# Editing a minibinder against an EFTu-like domain

The target is a translation elongation factor EFTu-like domain-containing protein from Actinomycetes.

Target sequence: MGIFSRRPAARDAAGTDGPAGPFRFTVERVFAVPARGVVFTGTVTSGTVRVGQSAQLRLADGPRTVTVEAIDVRRRKRTGAAAGEEAGLYLAGFPAAEIPRVLGHGGAVQDDSALRGTEIVAEP

Starting binder sequence: SEEEKDEKIFKKAIEIIKKEGKGKSPEEVLKILDKNLKLSPKLRKFFKELLKQYGPNEYEKREKEIREIFPWFIQ

Co-folded model of the target and the binder:
């Protein structure tokens, strides 16, 4: 049993001004960013997402447990993003190889069409 | 700003790749970019990986997507 008492979330307990707790994020695009990795771009629709949070990526074939490794907002590295913000989330648990690929004219290329509209939500 | 300069160089690089990249290896195309543009080490690394990720015929087809990727890279 830990020694931590339960406390309401406070704005001074986080790197961002938002409260700690649940969040929802709607995926708009997924990019394999050269020299950076896979970014899930979209909008925080509720709560505040924070670096280090565990989350579920809700795929059509079932949820995937992921960890928020980094957050970019407006080309800047952030520790969190609040509801209404457009952000890019870098996730552990979904490598670039898992992005679907389709044949193009010069070979197979990545295709994020099945990932658009996916939700990323805080772990219960 | 630095981001505006990088965006201009990025746009020029995309046009060079479209015009001269067909049938060439990623290394050959990167040499062409180095010859024609003043790529920062950061941008050079981006294009090196981009050329491996997309073939010359695919970056023309996927140009809109590639232009959407660039803001997430540049900081």

All structures and binding effects described here are predicted by computation, and none has been measured in a laboratory.

## Step 1: Q53->K

Imagine a binder that differs from the starting design, our first reference, only by Q53->K. How would its affinity compare?

Its predicted affinity is lower. In the binder's third helix, Q53 rests against target A32 and hydrogen-bonds to its backbone. The lysine variant cannot be placed reliably on the target, so loss of that bond is only a possible cause. Q53 stays.

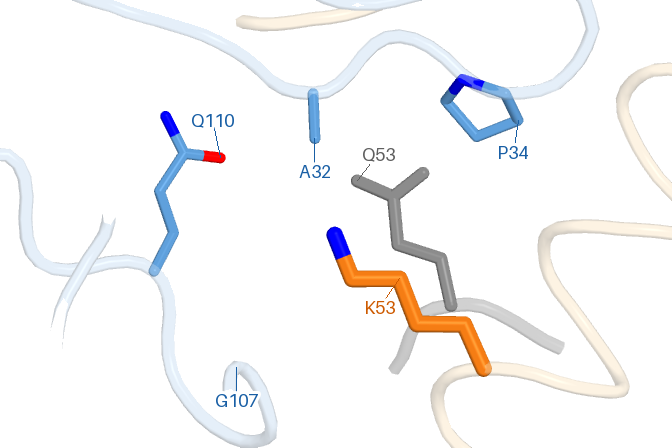
Q53->K, with the old side chain in gray, the new one in orange, and target A32, P34, G107 and Q110 in blue. In every panel, a dashed line is a polar contact in that particular model; the text follows the consensus of the predictions, so the two can differ.

## Step 2: F73->V

Does F73->V weaken binding?

Yes, it is predicted to. F73, late in the binder's fourth helix, lies against target R36. An aromatic ring offers arginine a broad surface that valine may be too small to replace, though the variant's placement is uncertain. The reference is unchanged.

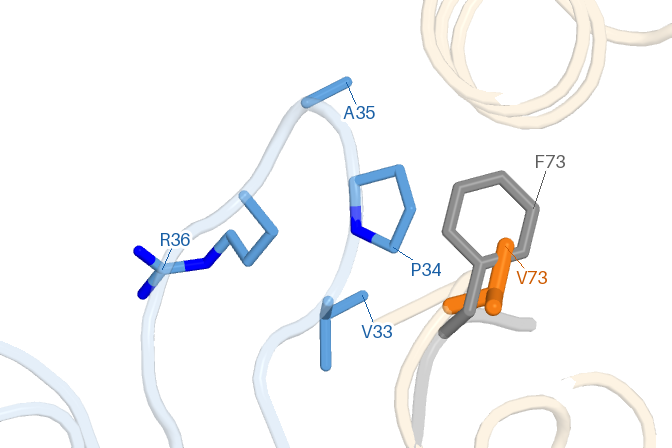
F73->V beside target V33, P34, A35 and R36.

## Step 3: P71->L

Does P71->L leave binding intact?

Yes, and predicted binding improves. P71 in the fourth helix sits against target R75, whereas leucine only grazes it, and binder I69 loses its contact with target V33. These contacts do not explain the gain. Leucine may suit the helix better, since it has the backbone NH that proline lacks. The edit joins the reference.

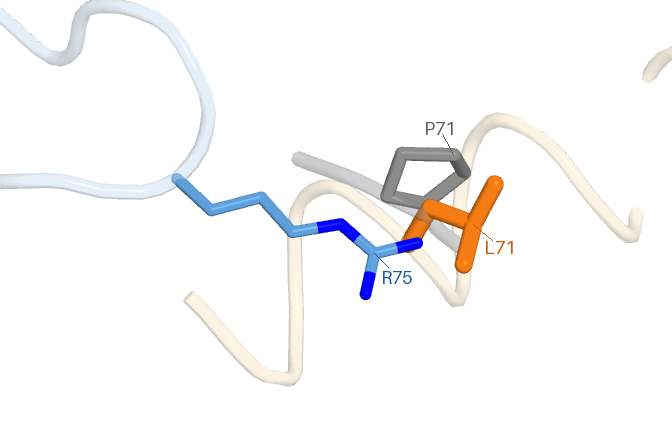
P71->L beside target R75.

## Step 4: E65->R

What impact does E65->R have on binding strength?

Computed strength is about the same. E65 in the fourth helix forms a salt bridge with target R29. Arginine puts a like charge near R29, but it also pairs with target D112, leans on F31 and hydrogen-bonds to the backbone of V30 and V109. Binder Y54 and R62 meanwhile lose contact with target V109. The gains and losses appear to cancel, and E65 is retained.

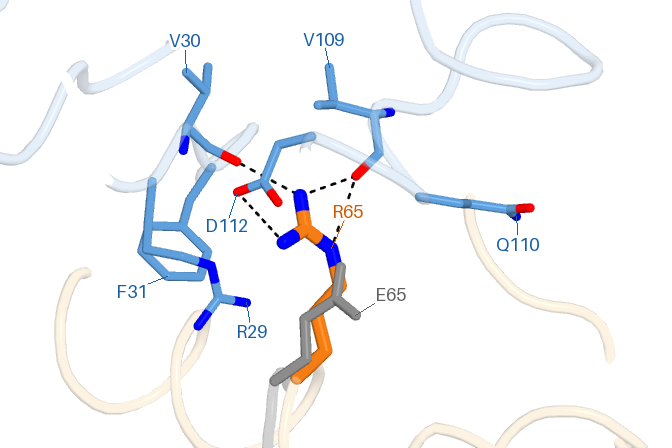
E65->R among target R29, V30, F31, V109 and D112.

## Step 5: F46->V

Does F46->V reduce binding to the target?

Yes, the predicted reduction is large. F46 in the third helix packs against target P34, and aromatic rings pair well with proline rings. The variant has no dependable bound arrangement, but valine is plausibly too short to cover that proline. F46 stays.

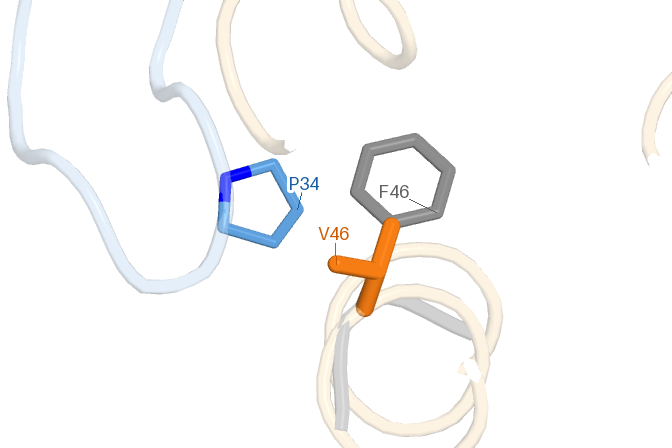
F46->V near target P34, with the variant laid onto the earlier design's pose.

## Step 6: Q53->I

Suppose the reference changes only by Q53->I. How would affinity compare?

It is predicted to be lower. Isoleucine touches target A32, P34 and A108, but its side chain cannot make glutamine's hydrogen bond to the A32 backbone. Binder R62 also loses contact with target V109, as does binder W72 with target F31. The added nonpolar contact seems a poor exchange, and the edit is dropped.

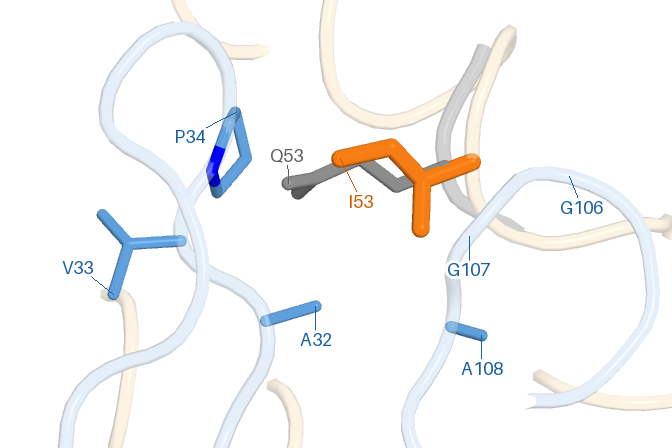
Q53->I near target A32, P34 and A108, with the old binder laid onto the new pose.

## Step 7: N57->D

Does N57->D weaken binding?

No, modelled binding looks unaffected. N57, early in the fourth helix, just brushes target H105 and G106. The similarly sized aspartate settles against H105, and binder Q75 gains a hydrogen bond to target D72, without an evident net benefit. The reference keeps N57.

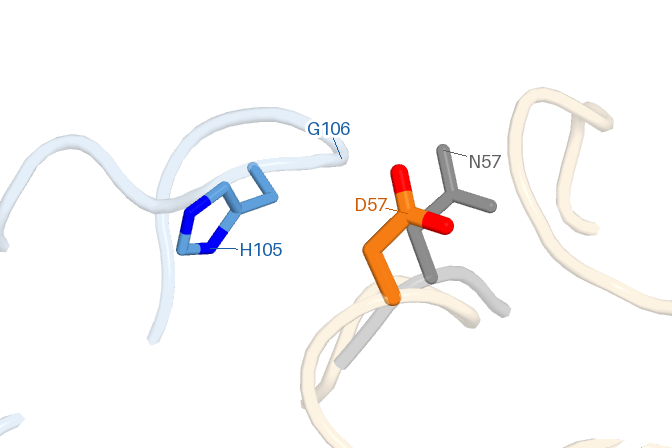
N57->D beside target H105 and G106.

## Step 8: N57->Q

Does N57->Q leave binding intact?

Yes, it is essentially untouched in the prediction. The longer glutamine makes fuller contact with target H105 and G106 than asparagine does. Neither extra length nor a negative charge matters much here, which suggests that this side chain contributes little. N57 again stays.

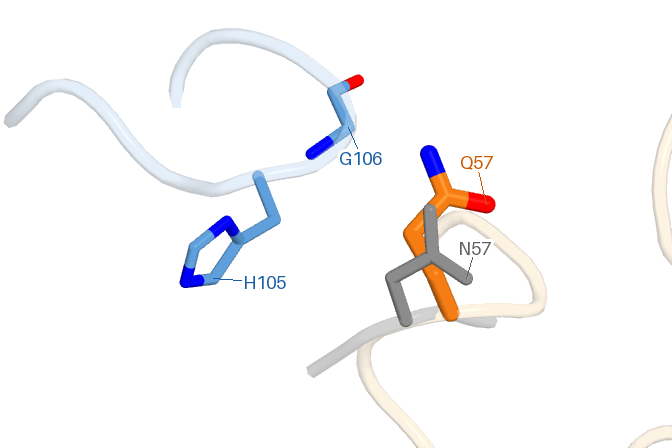
N57->Q beside target H105 and G106.

## Step 9: E68->A

How does E68->A affect binding strength?

Predicted strength decreases. E68 in the fourth helix lies against target F31. Alanine keeps that contact, but binder W72 loses its own with F31. The longer glutamate may support the packing around this ring, and its charge may suit target R29, with which it forms a salt bridge in the starting design. The edit is set aside.

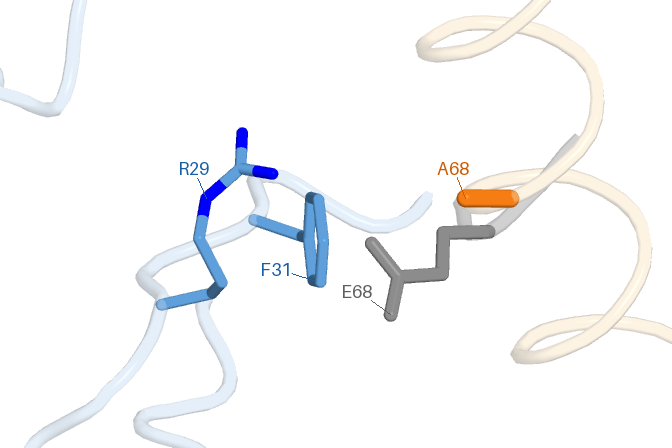
E68->A near target R29 and F31.

## Step 10: E58->G

Does E58->G reduce binding to the target?

Yes, it reduces computed binding. From the fourth helix, E58 contacts target G104 and V109 and hydrogen-bonds to the H105 backbone. Glycine has no side chain to do this and only skims target G106.

The interface also shifts elsewhere. Among other changes, binder Y54 trades target V109 for a hydrogen bond to Q110, binder Q53 loses its bond to target A32, and binder W72 leaves target V33. The lost hold on this stretch of target backbone, along with glycine's flexibility in a helix, probably outweighs the new contacts. E58 stays.

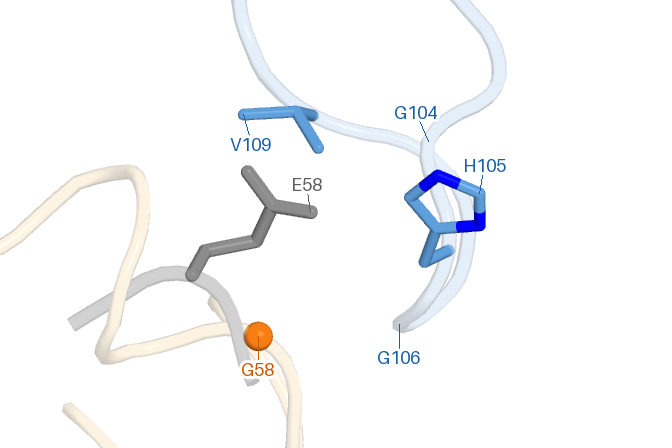
E58->G among target G104, H105, G106 and V109.

## Step 11: K45->H

Picture the reference with K45->H as its only edit. How would affinity compare?

Expected affinity is roughly unchanged. Lysine and histidine both rest against target A35 from the third helix. A small, uncharged partner presumably has little preference between them. The reference keeps K45.

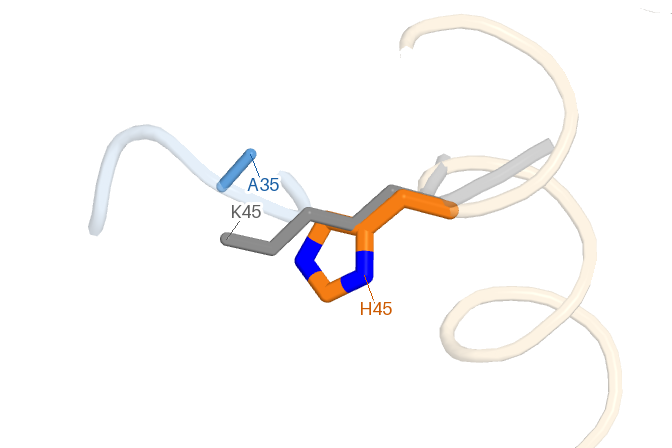
K45->H beside target A35.

## Step 12: Q53->E

Does Q53->E weaken binding?

Yes, according to the prediction. Glutamate forms a salt bridge with target R101 in place of the hydrogen bond to the A32 backbone, while binder L71 and Q75 gain contacts with target R75. Glutamate has nearly glutamine's shape but lacks its hydrogen-bond donor. Together with the lysine and isoleucine results, this suggests that the neutral amide is what suits the site. Q53 is retained.

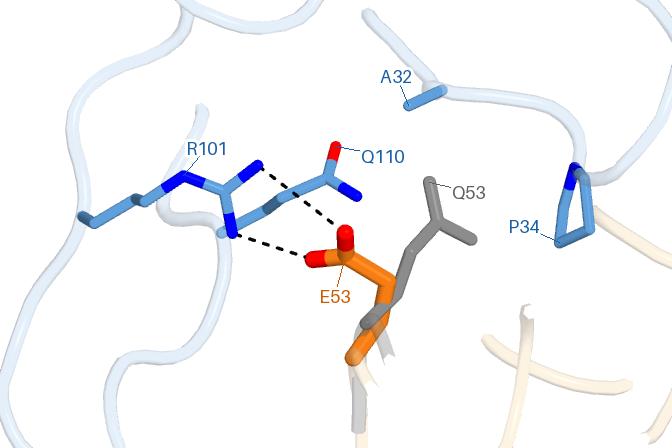
Q53->E among target A32, P34, R101 and Q110.

## Step 13: G55->P

Does G55->P leave binding intact?

Yes, and it improves modelled binding. G55, in the loop between the binder's third and fourth helices, hardly reaches target G106. Proline's ring fits against target G106, G107 and V109, where the glycines leave the backbone open to close approach. Both the added packing and a stiffer binder loop may help. The edit is carried forward alongside P71->L.

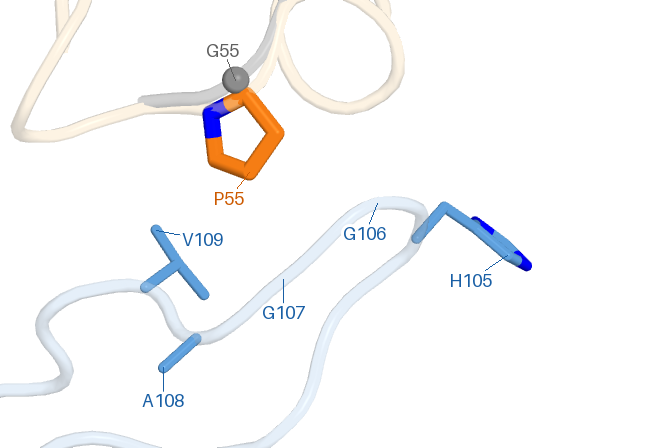
G55->P beside the target stretch from H105 to V109.

## Step 14: R62->M

What does R62->M do to binding strength?

Computed strength falls. R62 in the fourth helix lies against target V109, while methionine finds no lasting contact despite being nonpolar. Binder E58 gains a hydrogen bond to the target G106 backbone, and binder N57 loses contact with target H105. Arginine may fit because its long stem can cover valine while its charged tip stays in polar surroundings. R62 stays.

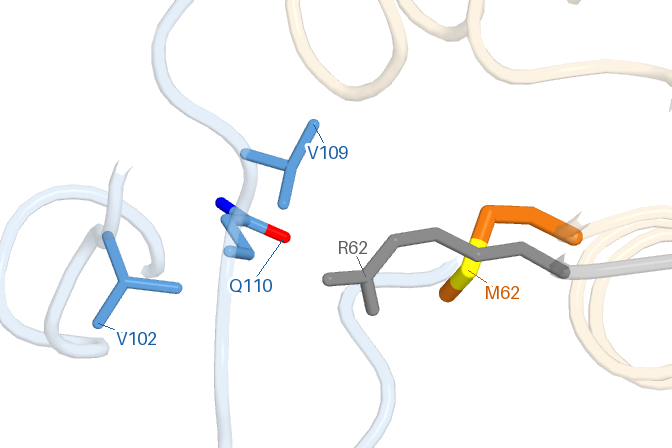
R62->M near target V102, V109 and Q110.

## Step 15: I69->P

Does I69->P reduce binding to the target?

Yes, predicted binding drops sharply. I69 packs against target F31 and P34, and no trustworthy placement emerges for the variant. Proline probably both removes hydrophobic contact and distorts the fourth helix a turn before binder W72, though this step cannot separate those effects. The edit is discarded.

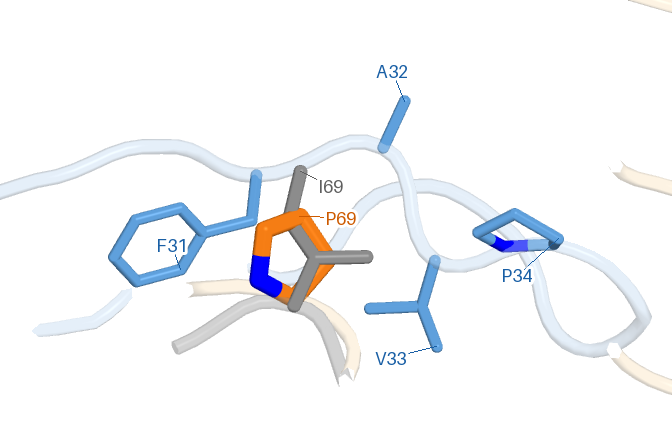
I69->P beside target F31, A32, V33 and P34.

## Step 16: Y59->F

Imagine a version that differs from the reference only by Y59->F. How would its affinity compare?

Its predicted affinity is higher. Neither residue at this fourth-helix position makes steady contact with the target, so the effect appears indirect. Binder Q53 gains contact with target Q110, and binder R62 gains a hydrogen bond to the Q110 backbone and a salt bridge with target D111. Removing the hydroxyl may let the binder's helices settle in a way that positions those side chains better. The edit is kept.

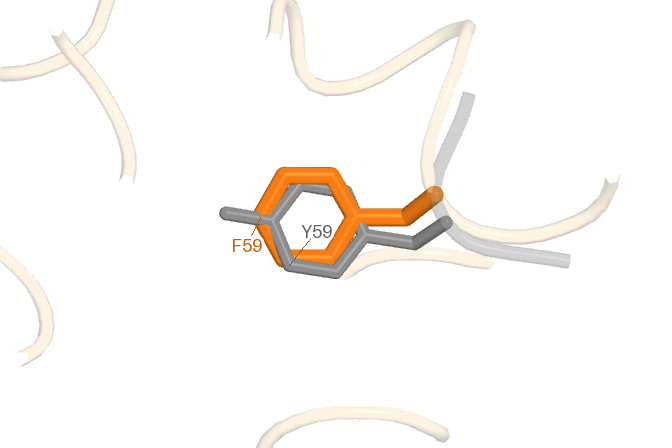
Y59->F, with no target residue close enough to be drawn.

## The resulting design

The best design combines P71->L, G55->P and Y59->F. It is predicted to bind far better than the starting design, and its interface is modelled with confidence.

Final binder sequence: SEEEKDEKIFKKAIEIIKKEGKGKSPEEVLKILDKNLKLSPKLRKFFKELLKQYPPNEFEKREKEIREIFLWFIQ

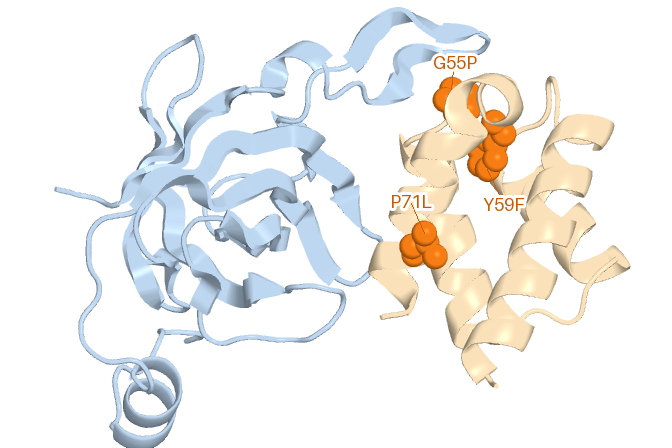
The final complex, with the target in pale blue, the binder in pale orange and the edited side chains P55, F59 and L71 as orange spheres.

## What this target wants from a binder

The predictions favor large hydrophobic side chains facing the target stretch from F31 to R36. These are an aromatic ring at binder position 46 over target P34, isoleucine at 69 against target F31, and phenylalanine rather than valine at 73. Binder W72 spreads across target strand residues including F31, V33, V39 and Y90. It looks central, although no step tests it.

The favored polar groups are specific to each site. Binder position 53 prefers neutral glutamine beside target A32 and Q110, even though its earlier backbone hydrogen bond is not seen in the final model. Glutamate at 58 reaches the target H105 backbone, arginine at 62 spans target V109 to D111, and glutamate does better than alanine at 68, beside target F31. Positions 45, 57 and 65 tolerate the replacements tried.

The binder's own shape seems to matter too. The predictions favor proline in the loop at 55, against target G106, G107 and V109, along with leucine at 71 and phenylalanine behind the interface at 59. They argue against proline at helical positions 69 and 71, against shrinking the side chains at 46, 58, 68 and 73, and against trading binder Q53 or R62 for a nonpolar residue.